# Side-chain choices in a minibinder for a Roadblock/LAMTOR2 protein

The target is a Roadblock/LAMTOR2 domain-containing protein from Oceanospirillaceae: MSDLLGSVDKEGLVLCSCVLKGKQVVTSSFGKKVRNHETIAKQTFSYIFLNVSKHKSKHNEAHLEIGDKRLSGFLLKADTVLVCLSDKETSVTQVRAHIKQIQSKVLQAEVERMLA

The starting minibinder has 87 residues: NGKPLFDVEIELARKGGKIYYDVKVKKGKEEVEVKGSIDEEDEVFLLAKIVSQLYPFLEKLTEKEIVELHDELPEKLDEAFEKIFNN

The predicted pose of the binder on its target:
Amino acid sequence: MSDLLGSVDKEGLVLCSCVLKGKQVVTSSFGKKVRNHETIAKQTFSYIFLNVSKHKSKHNEAHLEIGDKRLSGFLLKADTVLVCLSDKETSVTQVRAHIKQIQSKVLQAEVERMLA
Amino acid sequence: NGKPLFDVEIELARKGGKIYYDVKVKKGKEEVEVKGSIDEEDEVFLLAKIVSQLYPFLEKLTEKEIVELHDELPEKLDEAFEKIFNN
């Protein structure tokens, strides 16, 4: 399997990304310079989307502004969240549209990893 | 050791369809306090709002300290939610 996150990462829109399953990062393009952003996202979005599930909330995305960056979590299915890092000024609407186009592709790649 | 690295206190209050929060985080002699409110319908996002406000403090921490604080924050937040719903 080549770079699963290569379709998610997009210059000027998504700087890097990761997939959370439960509380674990199962694939990531976060580098050392943004390791703290990944850690914050892992713990914060895991909590948020667990509670979304427990309360049967209709929310399927969450956003966290930290410094000059924004972390965006997109719920792919019950226990699986796609996390994107963007500059704070980048349009959330453009990020959302980009993710919707590839959402089934990312989820299908995760299913194939589990079966391998 | 058996002591957490951070002393975290979270107070919540429900009023007028909003949840008001007051979060104090202490590491040794250093203390930070963040306050605000969120609509009750958006309560699932409260942790994100708190973390965003804490970021100036977080950026001074090591990765290990960030992990430890983020393990504790959800627990304290859950405790505070239980208090305001159990009255």

The site on the target combines a helical surface, including Ile40, Gln43, Thr44 and Tyr47, with a strand running from Glu61 to Ile66. Binder helix 1 spans both, while helix 2 lies along the helical part.

All structures and binding outcomes here come from computation, not measurement. Each variant is made from, and compared with, the incumbent: the best design so far.

## 1. L47E

L47E brings a large predicted loss. Binder Leu47 rests against target Thr44 and Tyr47, whereas glutamate keeps only Tyr47. Partly burying a charge here is probably costly.

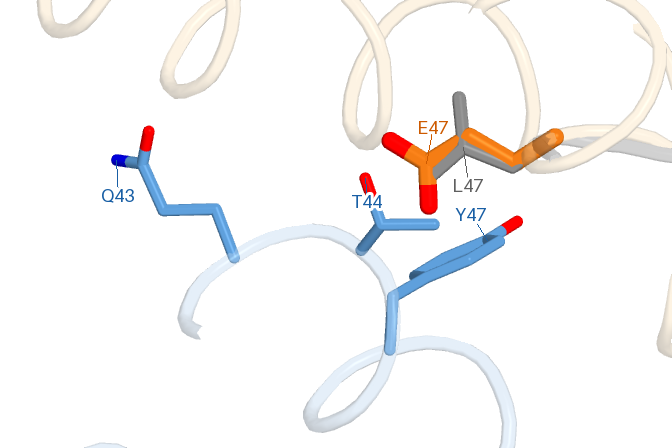
L47E, with the old side chain gray, the new one orange, and target Gln43, Thr44 and Tyr47 blue. Each close-up shows one of several predicted models, with close polar atoms joined by dashes; the description keeps to bonds found in a majority of the models.

## 2. Y55S, V67I, L77P

With Y55S, V67I and L77P, the variant ranks far lower. It cannot be placed reliably on the target, so its contacts are unknown. Serine removes the ring that meets target Ile66 and Gly67, and proline may distort helix 2 beside target Tyr47.

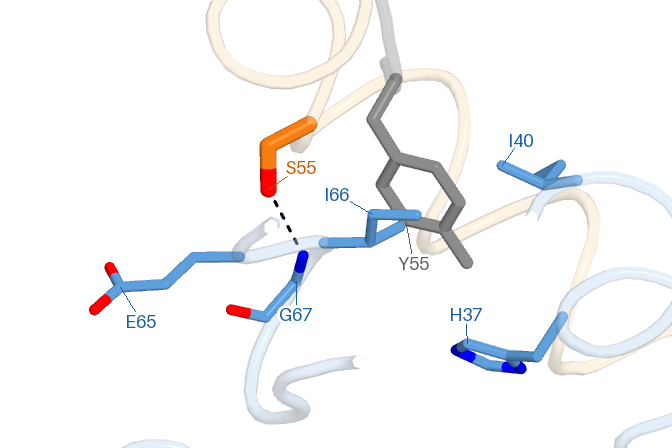
Y55S beside target Ile40, Ile66 and Gly67.

## 3. V51L

V51L is expected to hurt. The valine touches target Leu64 on the strand, but leucine meets target Thr44 instead. Both are hydrophobic, so the difficulty is probably shape.

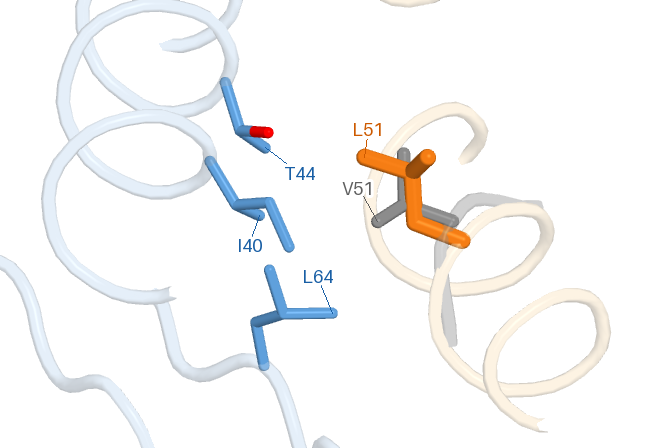
V51L with target Ile40, Thr44 and Leu64.

## 4. P74M

P74M gives a predicted gain and is carried forward. Both side chains lie against target Tyr47. Elsewhere, binder Tyr55 reaches target Ile40 and binder Glu63 and Ile66 reach target Thr39, while binder Asp71 loses its hydrogen bond to target Gln43. Removing a proline may let helix 2 settle more favorably.

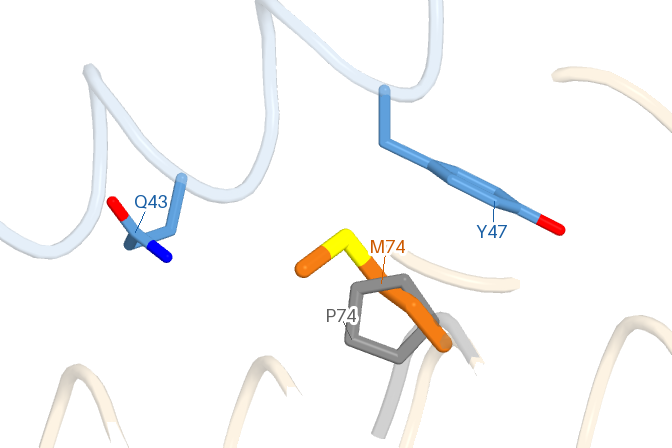
P74M near target Gln43 and Tyr47.

## 5. S52Q, L58A, F81Y

With S52Q, L58A and F81Y, predicted affinity falls sharply. Binder Gln52 keeps serine's hydrogen bond to the backbone of target Glu65, and position 81 stays marginal. Target Ile40, however, loses both binder Tyr55 and the light touch of Leu58. Uncovering this hydrophobic spot may contribute.

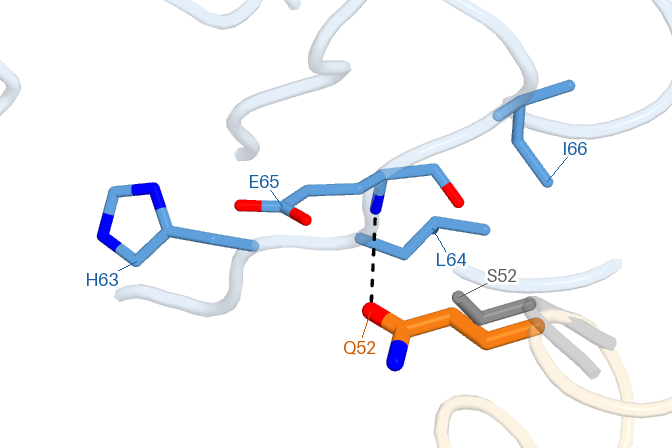
S52Q along target His63 to Ile66.

## 6. D42Y, I66R, D78S

Together, D42Y, I66R and D78S are predicted to be harmful. Binder Tyr42 leans on target His59, and Ser78 preserves a hydrogen bond to target Tyr47. Binder Arg66 bonds to target Asn36 but gives up target Thr39, as does binder Glu63. The added polar contacts perhaps fail to repay the lost packing.

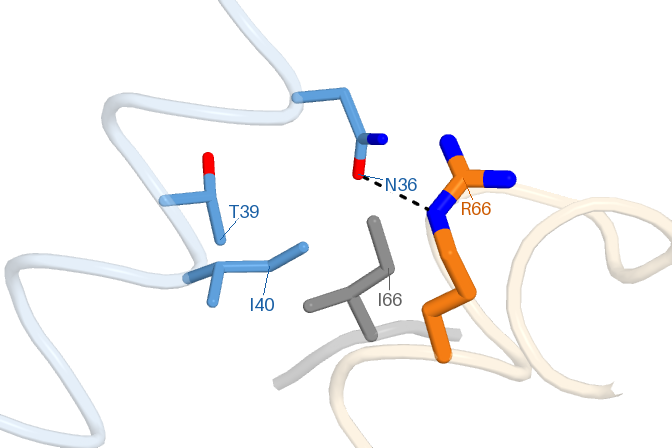
I66R with target Asn36, Thr39 and Ile40.

## 7. T62N, I66V, L77N

T62N, I66V and L77N produce a large predicted loss. Binder position 62 still makes no lasting contact, and Val66 keeps target Thr39 but loses Asn36. Binder Asn77 trades leucine's nonpolar contact with target Tyr47 for a hydrogen bond, plausibly a poor exchange beside an aromatic ring.

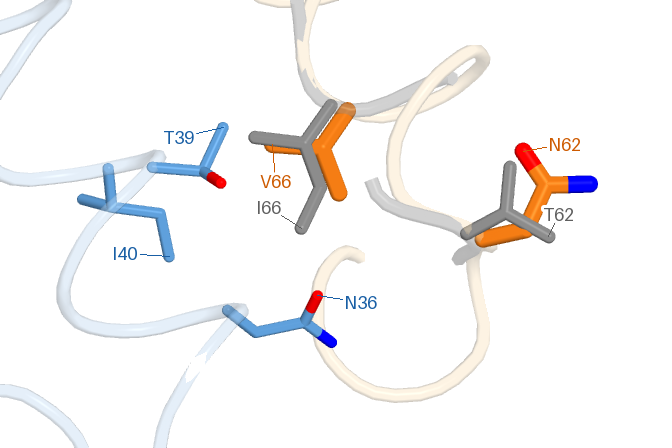
I66V and T62N with target Asn36, Thr39 and Ile40.

## 8. D42N, S52T, Y55L

The variant carrying D42N, S52T and Y55L ranks far lower. No dependable bound arrangement emerges, so contacts cannot explain it. In the incumbent, Ser52 and Tyr55 both engage the target strand, and changing them together may disturb that hold.

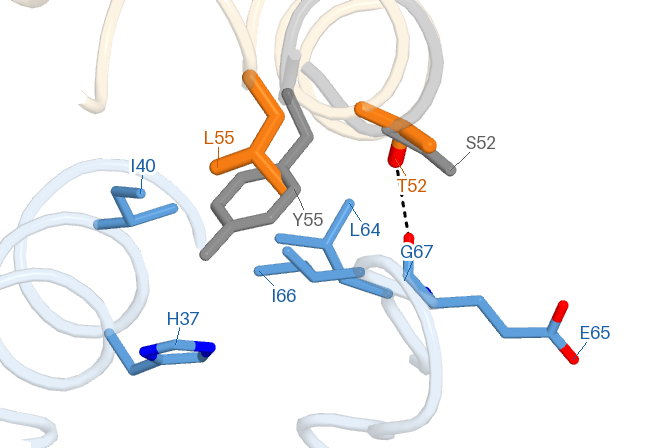
Y55L and S52T with target Ile40 and Leu64 to Gly67.

## 9. F45G, L61Q, M74Q

F45G, L61Q and M74Q are jointly expected to hurt. Binder Gln74 adds a hydrogen bond to the backbone of target Gln43, and position 61 remains peripheral. Glycine removes the ring nestled among target Ile48, His59 and Ala62, probably leaving a gap and loosening helix 1.

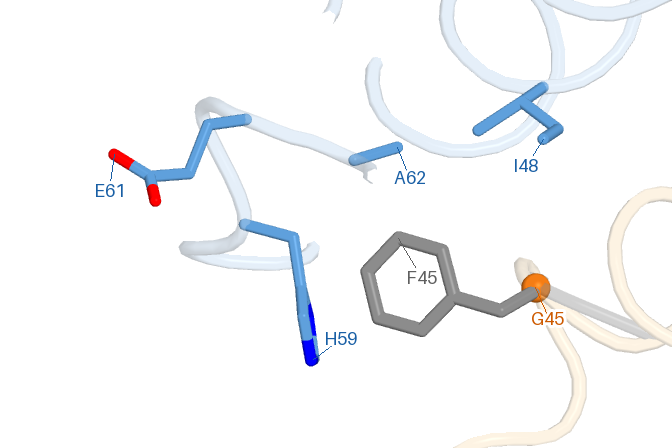
F45G beside target Ile48, His59 and Ala62.

## 10. L58I, H70F, M74K

Predicted affinity rises with L58I, H70F and M74K, and all three enter the incumbent. Binder Ile58 sits against target Ile40, which leucine only grazes. Binder Phe70 gives up histidine's hydrogen bond to target Thr44 and covers Ile40, Gln43 and Thr44. Binder Lys74 retains target Tyr47 while bonding to the backbone and side chain of target Gln43.

Lysine's long nonpolar stem and charged tip seem suited to this mixed surface, although no single replacement can take the credit.

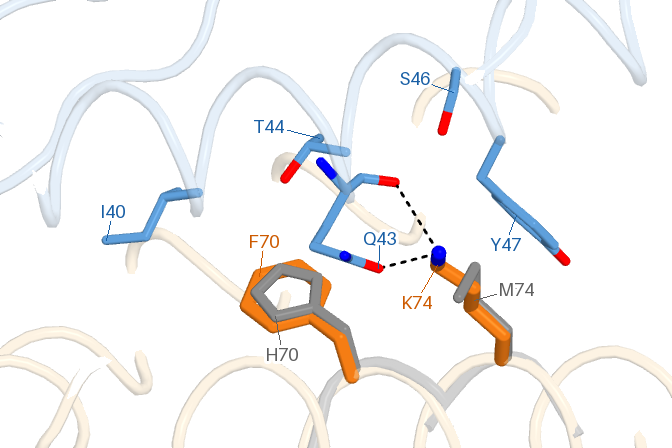
H70F and M74K with target Ile40, Gln43, Thr44 and Tyr47.

## 11. V44I, F70N, D78F

V44I, F70N and D78F give a predicted loss. Binder Ile44 exchanges target Ile48 for His59. Binder Asn70 bonds to target Thr44 but leaves Ile40, and Phe78 cannot keep aspartate's hydrogen bond to target Tyr47. Binder Ile58 and Leu77 also lose their contacts, suggesting a looser fit along the target's helical surface.

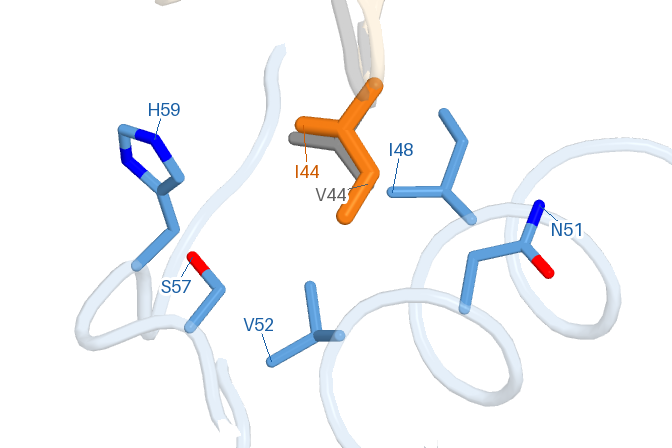
V44I among target Ile48, Asn51, Val52 and His59.

## 12. S52M, L61T, F70Y

The combination of S52M, L61T and F70Y ranks lower. Binder Tyr70 keeps the ring's contacts and adds a hydrogen bond to target Thr44. Binder positions 52 and 61, however, lose their bonds to target Glu65 and Asn36 respectively, and Leu47, Ala48 and Ile58 in helix 1 each lose packing. These losses may outweigh the new bond.

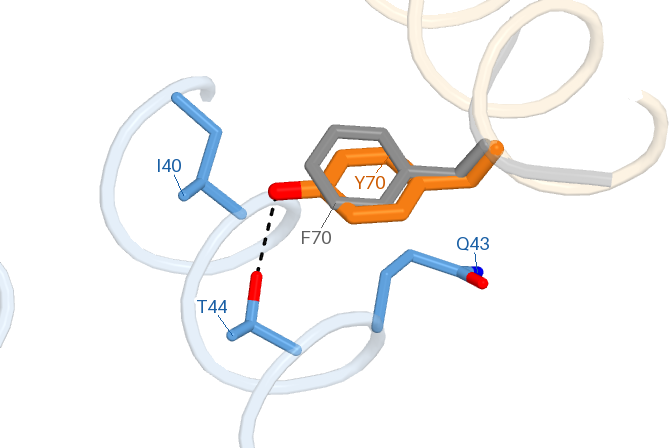
F70Y near target Ile40, Gln43 and Thr44.

## 13. V44R, F70H, K74T

Predicted affinity falls with V44R, F70H and K74T. Binder Arg44 leaves target Asn51 and Val52 for His55 and His59, and bonds to the backbone of target Ile48. Binder His70 bonds to target Thr44 again, while Thr74 loses target Gln43. Reduced nonpolar coverage is one possible cause.

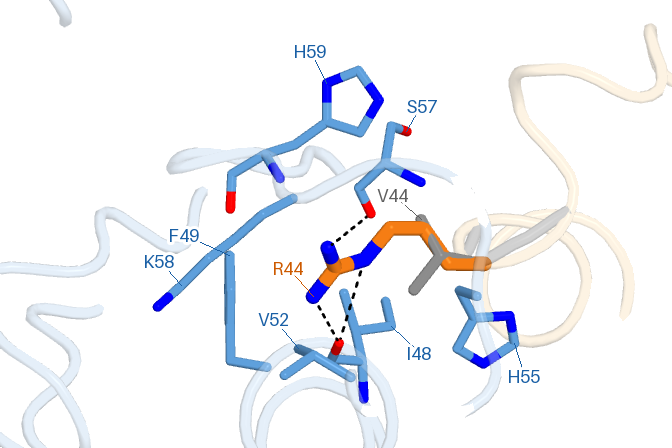
V44R with target Ile48, Val52, His55 and His59.

## 14. V51L

On the present incumbent, V51L is again predicted to be harmful. The side chain once more switches from target Leu64 to Thr44, and binder Ile58 loses target Ile40. The same result in two backgrounds suggests that this space suits the smaller valine.

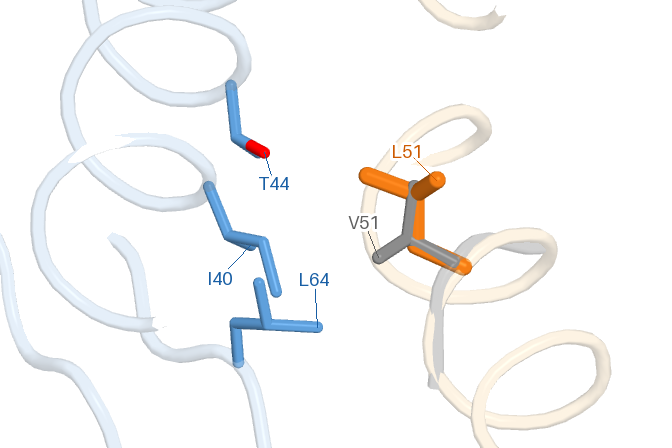
V51L beside target Ile40, Thr44 and Leu64.

## 15. F45L, E75K, F81L

F45L, E75K and F81L are predicted to be harmless but bring no gain, so the incumbent stays. Binder Leu45 loses target Ile48 yet keeps His59 and Ala62, while positions 75 and 81 make little or no contact. A smaller hydrophobic residue apparently suffices, perhaps aided by a new bond from binder Asp42 to target His59.

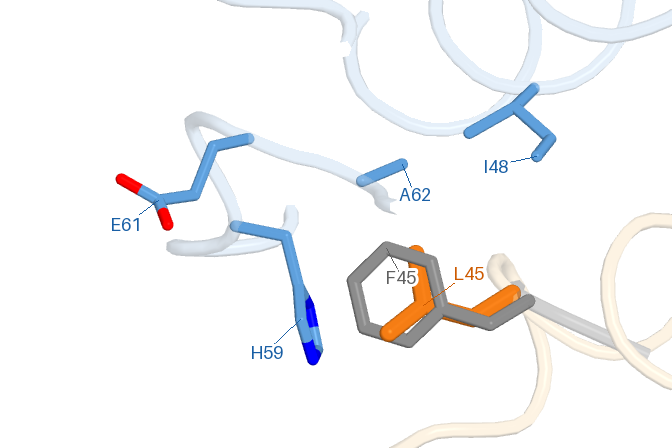
F45L with target Ile48, His59 and Ala62.

## 16. D42N, A48T, K74E

D42N, A48T and K74E leave predicted affinity about level and are not kept. Binder Asn42 stays marginal, and Thr48, like alanine, meets target Leu64. Binder Glu74 retains target Tyr47 but loses lysine's bonds to target Gln43. Binder Asp71 now bonds to that glutamine, which may compensate.

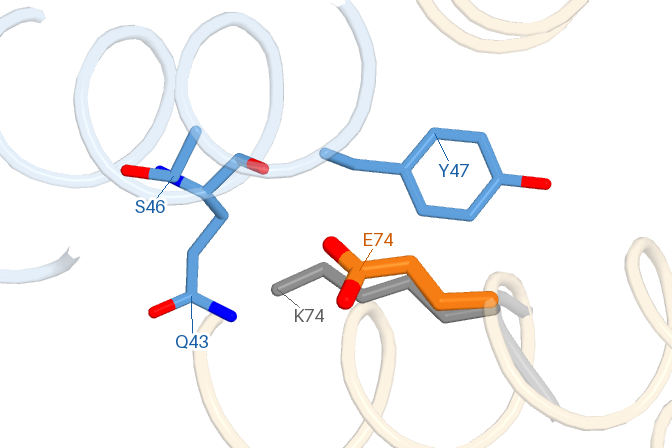
K74E near target Gln43, Ser46 and Tyr47.

## 17. Y55H

Y55H ranks about the same as the incumbent, which is retained. Histidine loses target Ile40 but still lies against target Ile66 and Gly67, suggesting that a flat ring at the strand's end is the useful feature.

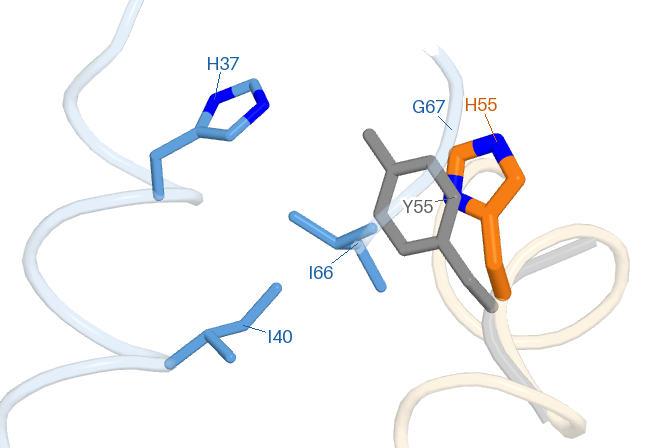
Y55H with target Ile40, Ile66 and Gly67.

## What the target wants

The best design is variant 10, which carries L58I, H70F and P74K relative to the start: NGKPLFDVEIELARKGGKIYYDVKVKKGKEEVEVKGSIDEEDEVFLLAKIVSQLYPFIEKLTEKEIVELFDELKEKLDEAFEKIFNN

It ranks far higher than the starting design, and its interface is predicted with confidence.

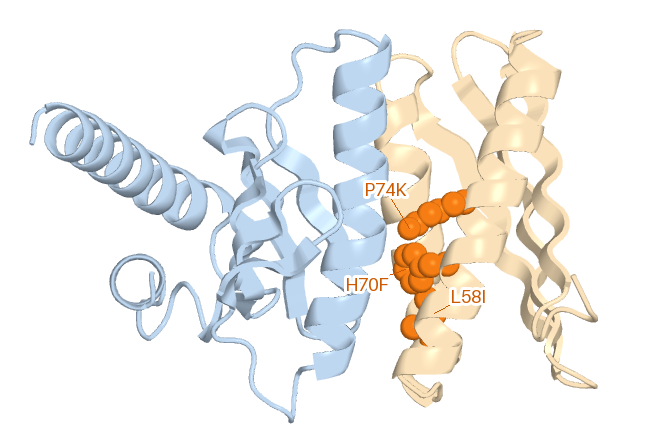
The final complex, with the target pale blue, the binder pale orange and side chains that differ from the start as orange spheres.

On binder helix 1, the predictions favor hydrophobic residues of fitting size: Val44 against target Ile48 and Val52, phenylalanine or leucine at 45, Leu47 against target Thr44 and Tyr47, and Val51 against target Leu64. Along the strand, the best-ranked designs have alanine or threonine at binder position 48, Ser52 bonding to the backbone of target Glu65, and tyrosine or histidine at binder position 55.

On the target's helical surface, they favor covering Ile40 with binder Ile58 and Phe70, and meeting target Tyr47 with binder Leu77 and a hydrogen bond from Asp78. Binder position 74 appears to suit a long, flexible side chain, with no strict need for positive charge.

The clearest things to avoid, each isolated in the predictions, are glutamate at binder position 47, leucine at 51 and proline at 74. Glycine at 45, serine or leucine at 55, and proline or asparagine at 77 are also suspect, though seen only in combinations. Overall, the predictions favor keeping nonpolar packing intact over trading it for extra hydrogen bonds.